The starting design was a 67-residue minibinder modelled with its second helix lying across the strands of a bacterial YlxP-like protein and reaching a helical patch beside them. Nothing was tested in a laboratory: the structures and all effects on binding are computed predictions.

Target: MVVALLTVEILVPGSASLKEKRGVVKRIKDRSRNKFNISVAEVDFQDKWQRAKLAFALVGSDHKNAETTMQKLFQMLDSDYGFEIVNFNFEFL

Starting design: MTVEEAYQQAAEAYGNVVEAEMRIAEEGETYENKLGLRLAILEYIHKMDVYEDLADEELEAEEAQNQ

Backbone model:
């Protein structure tokens, strides 16, 4: 059993309010949960208009499957033009 | 559950992650303490998600009231 953890820090450069950032974050969470069997939450910068830190976790049967799934998730996030990834980290526990 | 209660549960869950990390640092990795860390992380992410949903609902209700 492996727990894969992906943390990403994003900028939302067009956001002028917490409501606008909240909308972007909600869309990321919904899209991610719709495509992948993962848990996700905003874990830092909740009070920032243009910044968020998201944590994604999944349980895999082995390291290779967990890594492949998280890499697909990251590629989906990195290809989205609604926000910019400025930092990320993968952990396999 | 209230937004404040959900926040407190998320904070407690974060504290449990920190404790699990400290236990591994002090005792070294075992099957039991590694499992404990995995479960603590999953619980923390769940509690943060619950808090986030409730906080969003409260903000939406307040904005609707102010329009």
């Amino acid at each position: 059993m492996v727990v894969a953890l992906l943390t990403v820090e994003i900028l939302v450069p067009g956001s002028a309010s917490l409501k606008e950032k909240r909308g972007v974050v909600k869309r990321i969470k919904d899209r991610s949960r719709n495509k992948f069997n993962i848990s996700v939450a905003e874990v830092d910068f909740q009070d920032k208009w243009q910044r968020a830190k998201l944590a994604f976790a999944l349980v895999g049967s082995d390291h290779k499957n967990a890594e492949t799934t998280m890499q697909k998730l990251f590629q989906m996030l990195d290809s989205d033009y609604g926000f910019e990834i400025v930092n990320f980290n993968f952990e396999f526990l | 559950m209230t937004v404040e209660e959900a926040y407190q549960q998320a904070a407690e869950a974060y504290g449990n992650v920190v404790e699990a990390e400290m236990r591994i640092a002090e005792e070294g990795e075992t099957y039991e303490n590694k499992l404990g860390l995995r479960l603590a992380i999953l619980e923390y992410i769940h509690k943060m998600d619950v808090y986030e949903d409730l906080a969003d609902e409260e903000l939406e209700a307040e904005e609707a009231q102010n329009q």

The binder's K34, R38, L42, Y44, I45 and M48 covered a largely nonpolar surface that included target V3, V40, V43, A55, V59 and L93. Farther along the helix, its acidic D49, E52, D53, D56 and E63 faced the target's basic K19, R22, K29 and R33. This design was the first reference, and each round compared one binder change with the reference of the moment.

Round 1 tried E60R, and predicted binding was weaker. E60 had only grazed target R22, and the arginine variant could not be placed reliably. Added positive charge may be unwelcome near this basic patch.

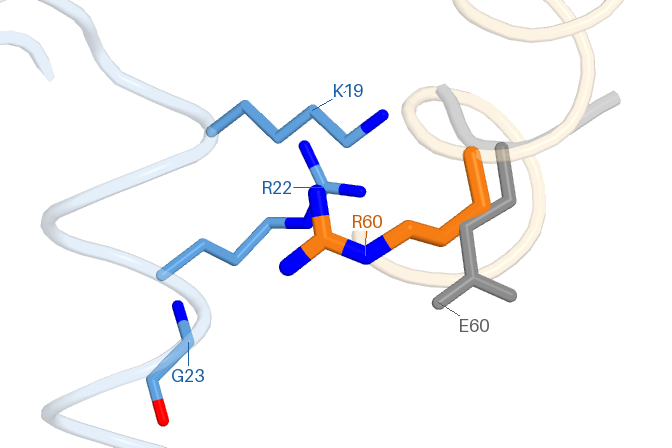
E60R is overlaid on the reference pose near target K19, R22 and G23, with the old side chain gray, the new one orange and target residues blue. In every panel, a dashed line is a polar contact in that particular model; the text counts only contacts that most of the models share.

In round 2, E52Q was computed to be strongly favorable and became the reference. The glutamate had formed a salt bridge with target K29 but sat close to the negative target E42. Glutamine hydrogen-bonded to K29, kept the bond to the E42 backbone and also touched target A41, so the gain plausibly came from removing repulsion while preserving polar contacts. Elsewhere, binder R38 traded its backbone hydrogen bonds for a salt bridge with target E91, and binder L39 and I41 met target V3 and L5.

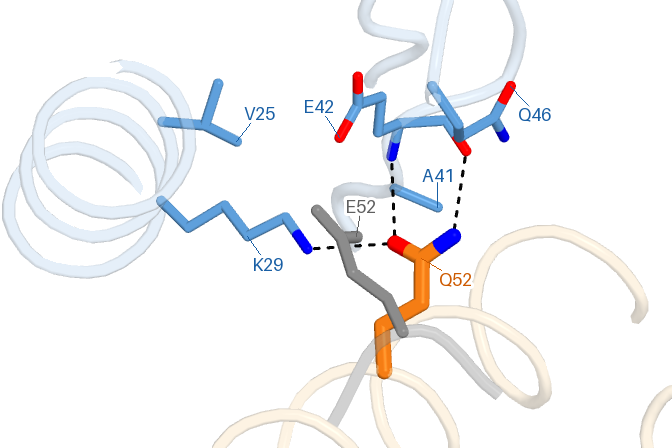
E52Q is shown with target K29, A41 and E42.

D49G, in round 3, made predicted binding stronger and was carried forward. Aspartate had paired with target R33 and hydrogen-bonded to the backbone of target V40, whereas glycine hardly reached either. Losing the side chain may have let the helix settle better against the strands, where binder M48 now contacted target A41.

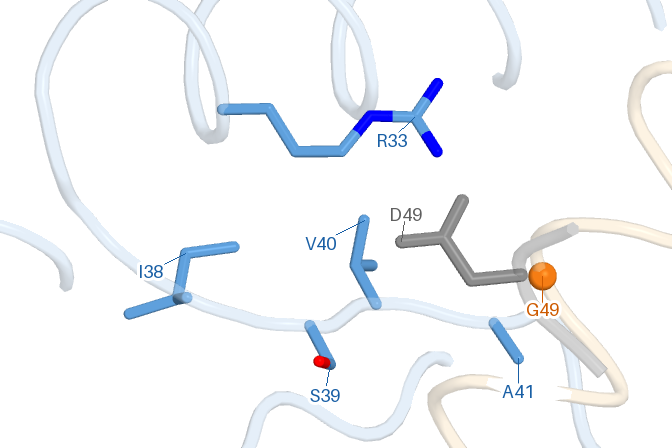
D49G appears beside target R33, V40 and A41.

Round 4 introduced D53Q, which was computed to be neutral and was not kept. The salt bridge to target R33 gave way to a faint contact, perhaps offset by a new bridge between binder D56 and target K29.

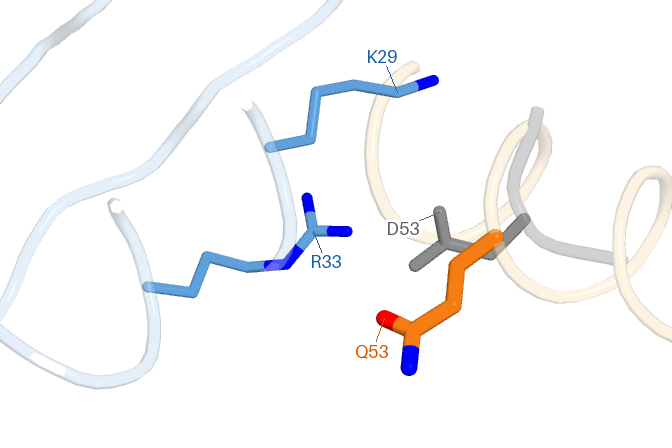
D53Q is drawn with target K29 and R33.

With I45F in round 5, predicted binding was much weaker. Isoleucine had rested against target S39, V40 and A55, while phenylalanine touched A55 and A57. Binder K34 and L35 also lost hold of target L93, suggesting that the larger ring displaced the helix.

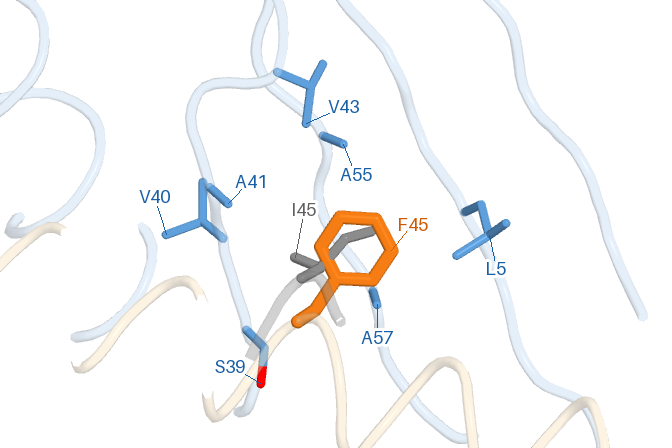
I45F is shown among target S39, V40, A55 and A57.

Round 6, D53R, left predicted binding about the same, and the reference stood. An attraction to target R33 became a close approach of like charges, but binder D56 gained a salt bridge with target K29, which may have compensated.

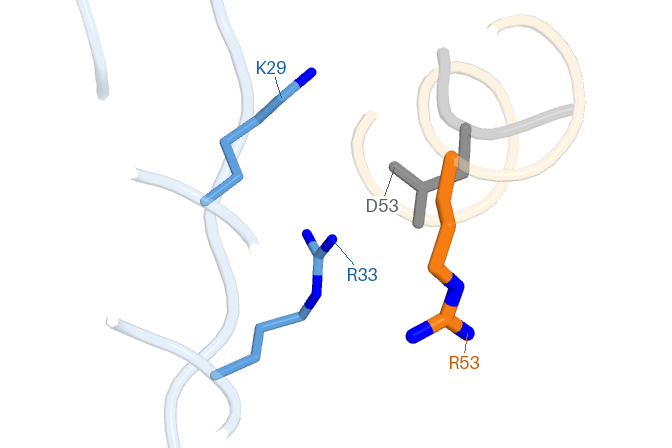
D53R appears next to target K29 and R33.

The change in round 7, L35E, was computed to be highly unfavorable. Leucine had lain against target M1 and L93. Glutamate kept only M1, and neighboring binder residues lost contacts with target V3, E91 and L93. A charged group probably suits this greasy patch poorly, since it gives up water without finding a partner.

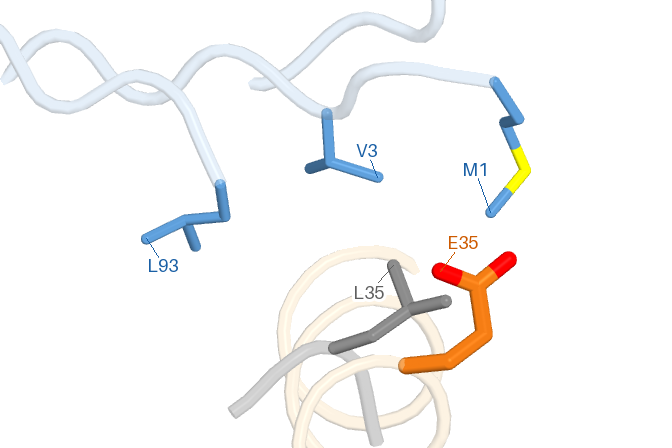
L35E is shown with target M1, V3 and L93.

Round 8 tested G49F, and predicted binding became far weaker. Glycine had just brushed target R33, V40 and A41, and no dependable pose emerged for phenylalanine. Since glycine also outranked aspartate, there is probably little room here.

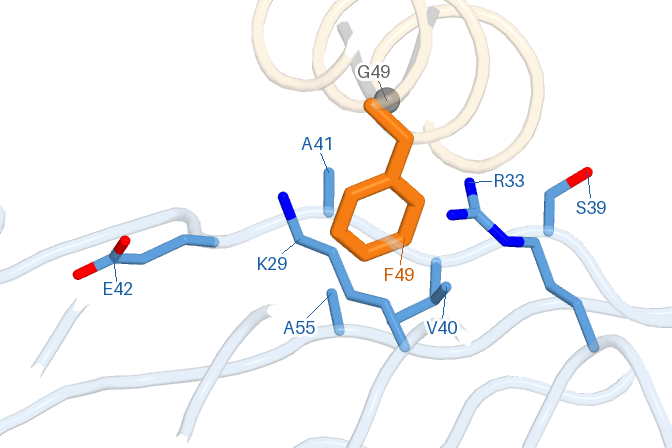
G49F is superimposed on the reference pose near target R33, V40 and A41.

D53E made no appreciable difference to predicted binding in round 9 and was set aside. The longer acid kept the bridge to target R33 and added one to K26, but also approached the target's negative D30. With amide, basic and acidic replacements all ranking alike, position 53 seemed to contribute little.

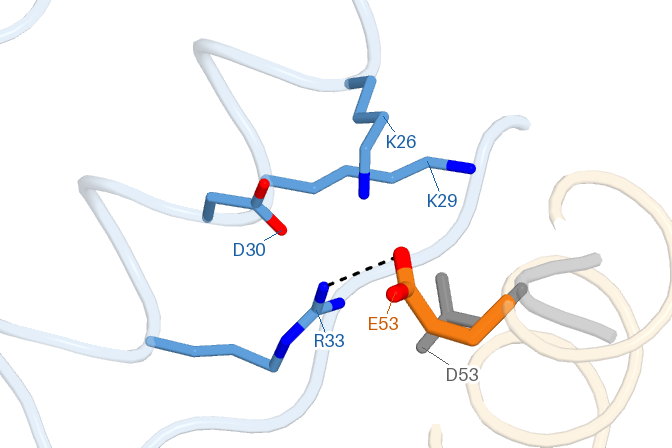
D53E is drawn among target K26, K29, D30 and R33.

In round 10, L37H was computed to be unfavorable. Neither side chain touched the target consistently, so direct contacts do not explain the result. Among several shifts elsewhere, binder H46 lost a hydrogen bond to target S39, which hints at an indirect effect.

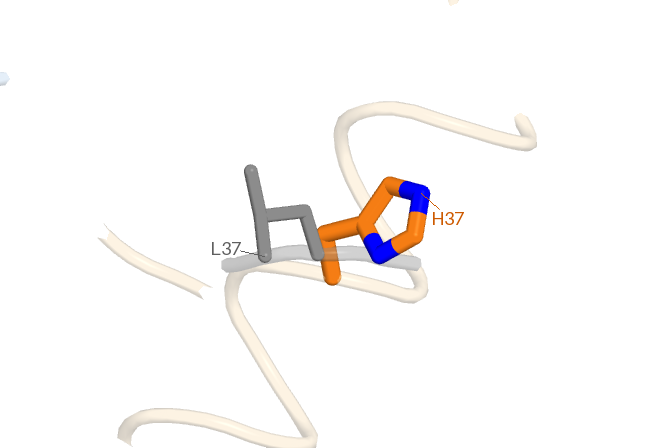
L37H is shown with no target residue near enough to draw.

Round 11 brought Q52Y and much weaker predicted binding. Glutamine had hydrogen-bonded to target K29 and the E42 backbone, while the tyrosine variant's placement was uncertain. A bulky, rigid ring presumably cannot reproduce the amide's geometry.

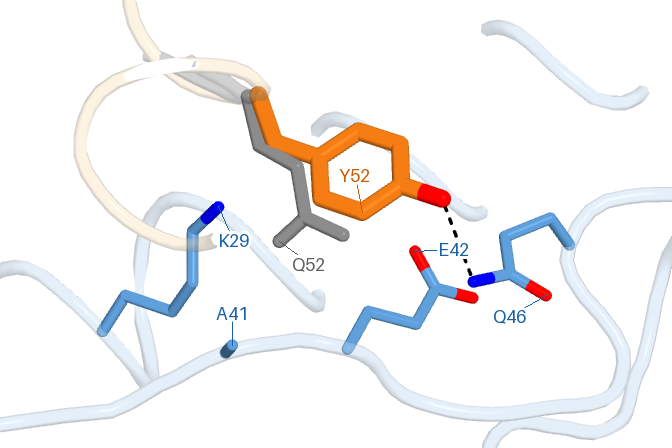
Q52Y appears with target K29, A41, E42 and Q46.

R38M, in round 12, was computed to be favorable and joined E52Q and D49G in the reference. Arginine had touched target V3 and L93 and formed a salt bridge with E91. Methionine gave up the bridge, stayed against all three and added target L5 and F92. A flexible nonpolar chain seems to fit this mostly hydrophobic surface better. Binder K34 also took over the pairing with E91, and binder L42 gained contact with target V59.

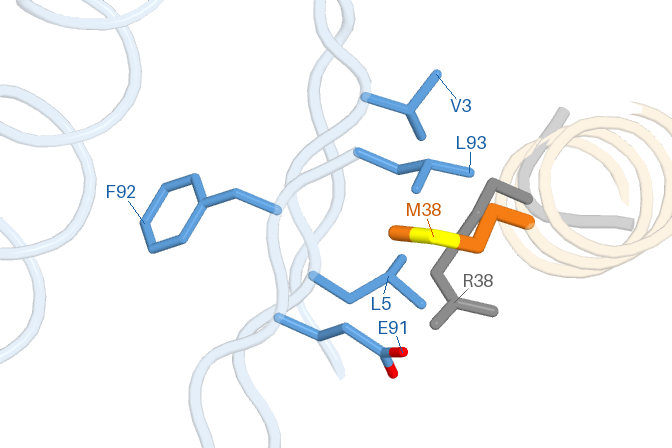
R38M is shown against target V3, L5, E91, F92 and L93.

Round 13 tried Q9E, with essentially no effect on predicted binding, and it was not retained. The position lay on the binder's first helix, where neither residue made lasting contact with the target.

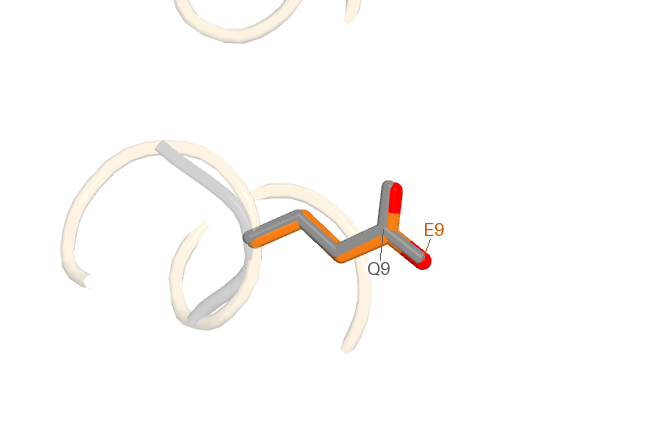
Q9E is drawn without target residues, as none lies close enough.

After M38I in round 14, predicted binding was weaker. Isoleucine held on to target V3 and L93 but lost methionine's contacts with L5, E91 and F92. Being nonpolar was apparently not enough, as the shorter, branched side chain covered less of the surface.

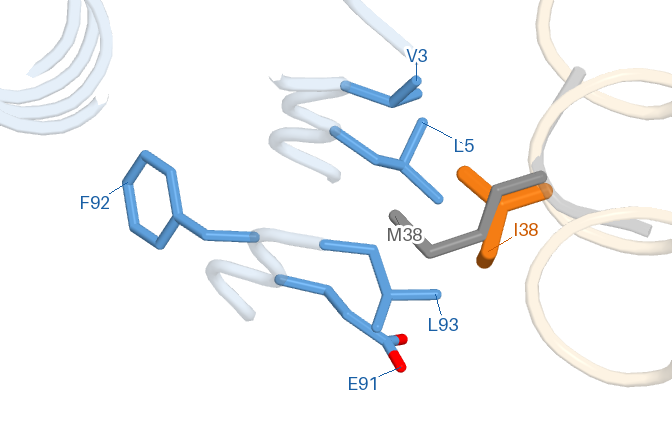
M38I appears among target V3, L5, E91, F92 and L93.

In round 15, L59E was computed to be neutral, leaving the reference in place. Leucine's packing against target R22 was replaced by a salt bridge, but binder E63 lost its own bridge to R22. One pairing may simply have substituted for another.

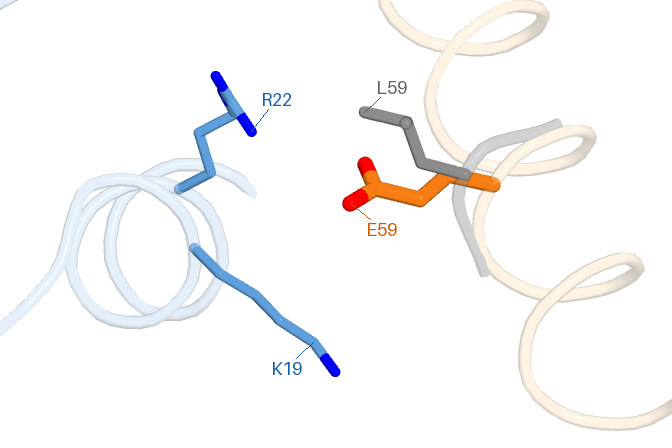
L59E is shown near target K19 and R22.

Round 16 made the change K34N, and predicted binding held steady, so lysine stayed. Lysine had paired with target E91 and leaned on L93, while asparagine only skimmed L93. That salt bridge was apparently worth little, as is common for charge pairs exposed to water.

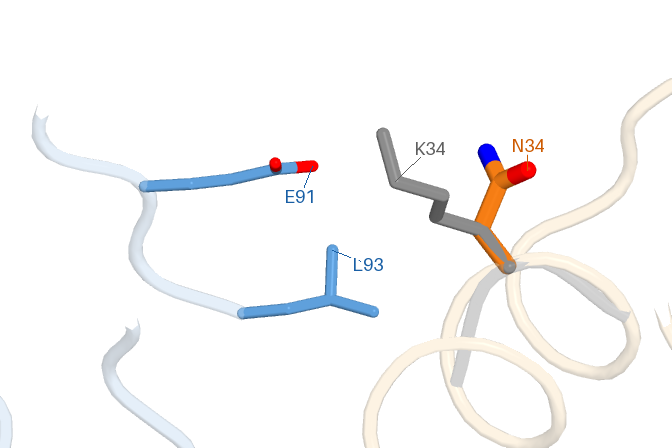
K34N is drawn beside target E91 and L93.

L59R, in round 17, gave about the same predicted binding and was not adopted. Like leucine, arginine lay against target R22, despite their shared charge, while binder E63 lost its bridge to that residue. Tolerance of either charge suggests a loosely constrained position.

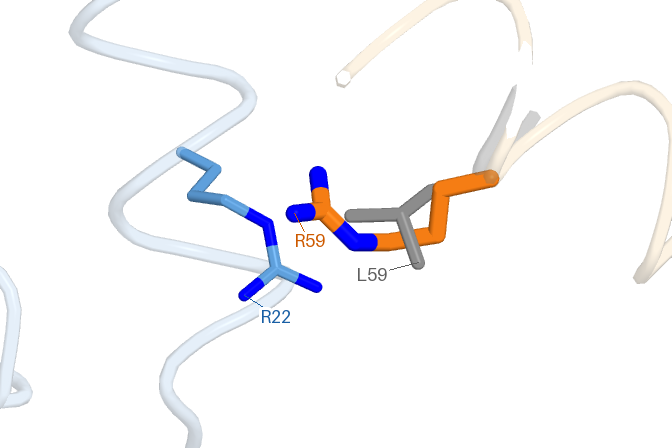
L59R appears alongside target R22.

Round 18 applied Q52Y to the reference that now carried M38, and it was computed to be strongly unfavorable. Glutamine's hydrogen bonds to target K29 and E42 again gave way to a model with no trustworthy pose, so the penalty did not appear to depend on binder position 38.

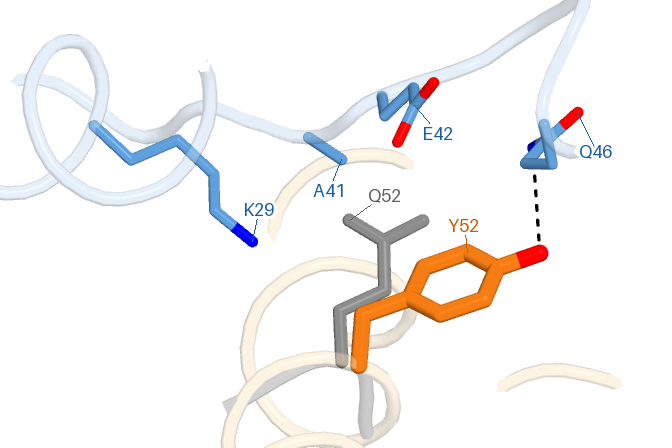
Q52Y is shown near target K29, A41, E42 and Q46.

With D56E in round 19, predicted binding was effectively unchanged, and aspartate remained. It had rested against target R22, whereas glutamate formed a salt bridge there and reached target K26. The added contacts brought no computed benefit, possibly because ordering a longer side chain has its own cost.

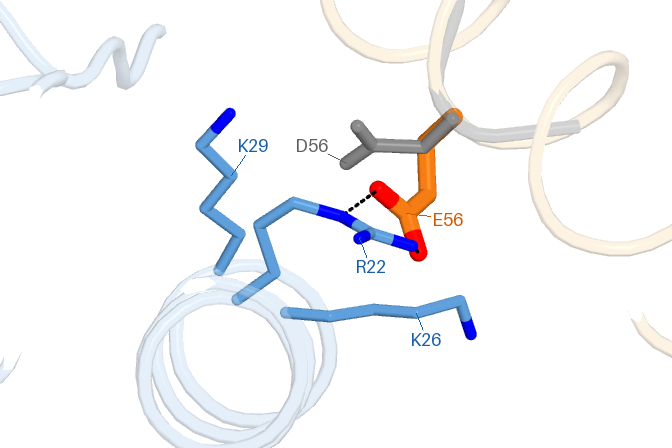
D56E is drawn with target R22, K26 and K29.

The best design of the series combined R38M, D49G and E52Q. Its predicted binding was much stronger than that of the starting design, and its interface was modelled with confidence.

Final design: MTVEEAYQQAAEAYGNVVEAEMRIAEEGETYENKLGLMLAILEYIHKMGVYQDLADEELEAEEAQNQ

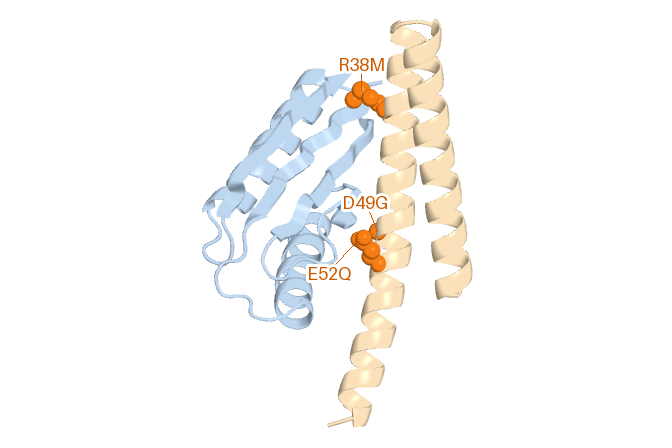
The whole final complex is shown with the target pale blue, the binder pale orange and the changes R38M, D49G and E52Q as orange spheres.

For this target, the predictions favor a helix that lays well-fitted nonpolar side chains across the strands. Binder L35 covers target M1 and L93, and a long, flexible M38 spans target V3, L5 and E91 through L93. Binder I45 sits on target S39, V40 and A55, with the binder's L39, I41 and L42 filling out the face. The predictions also favor glycine at binder position 49, where space seems tight, and a neutral amide at 52 that can hydrogen-bond to target K29 and the E42 backbone.

In the binder, they argue against aromatic bulk at 45, 49 or 52, an acid at 35, 49 or 52, arginine or a short branched residue at 38, histidine at 37 and arginine at 60. Positions 34, 53, 56 and 59 accepted the replacements tried, and making or breaking salt bridges there mattered much less to predicted binding than shape and hydrogen bonding at the center of the interface.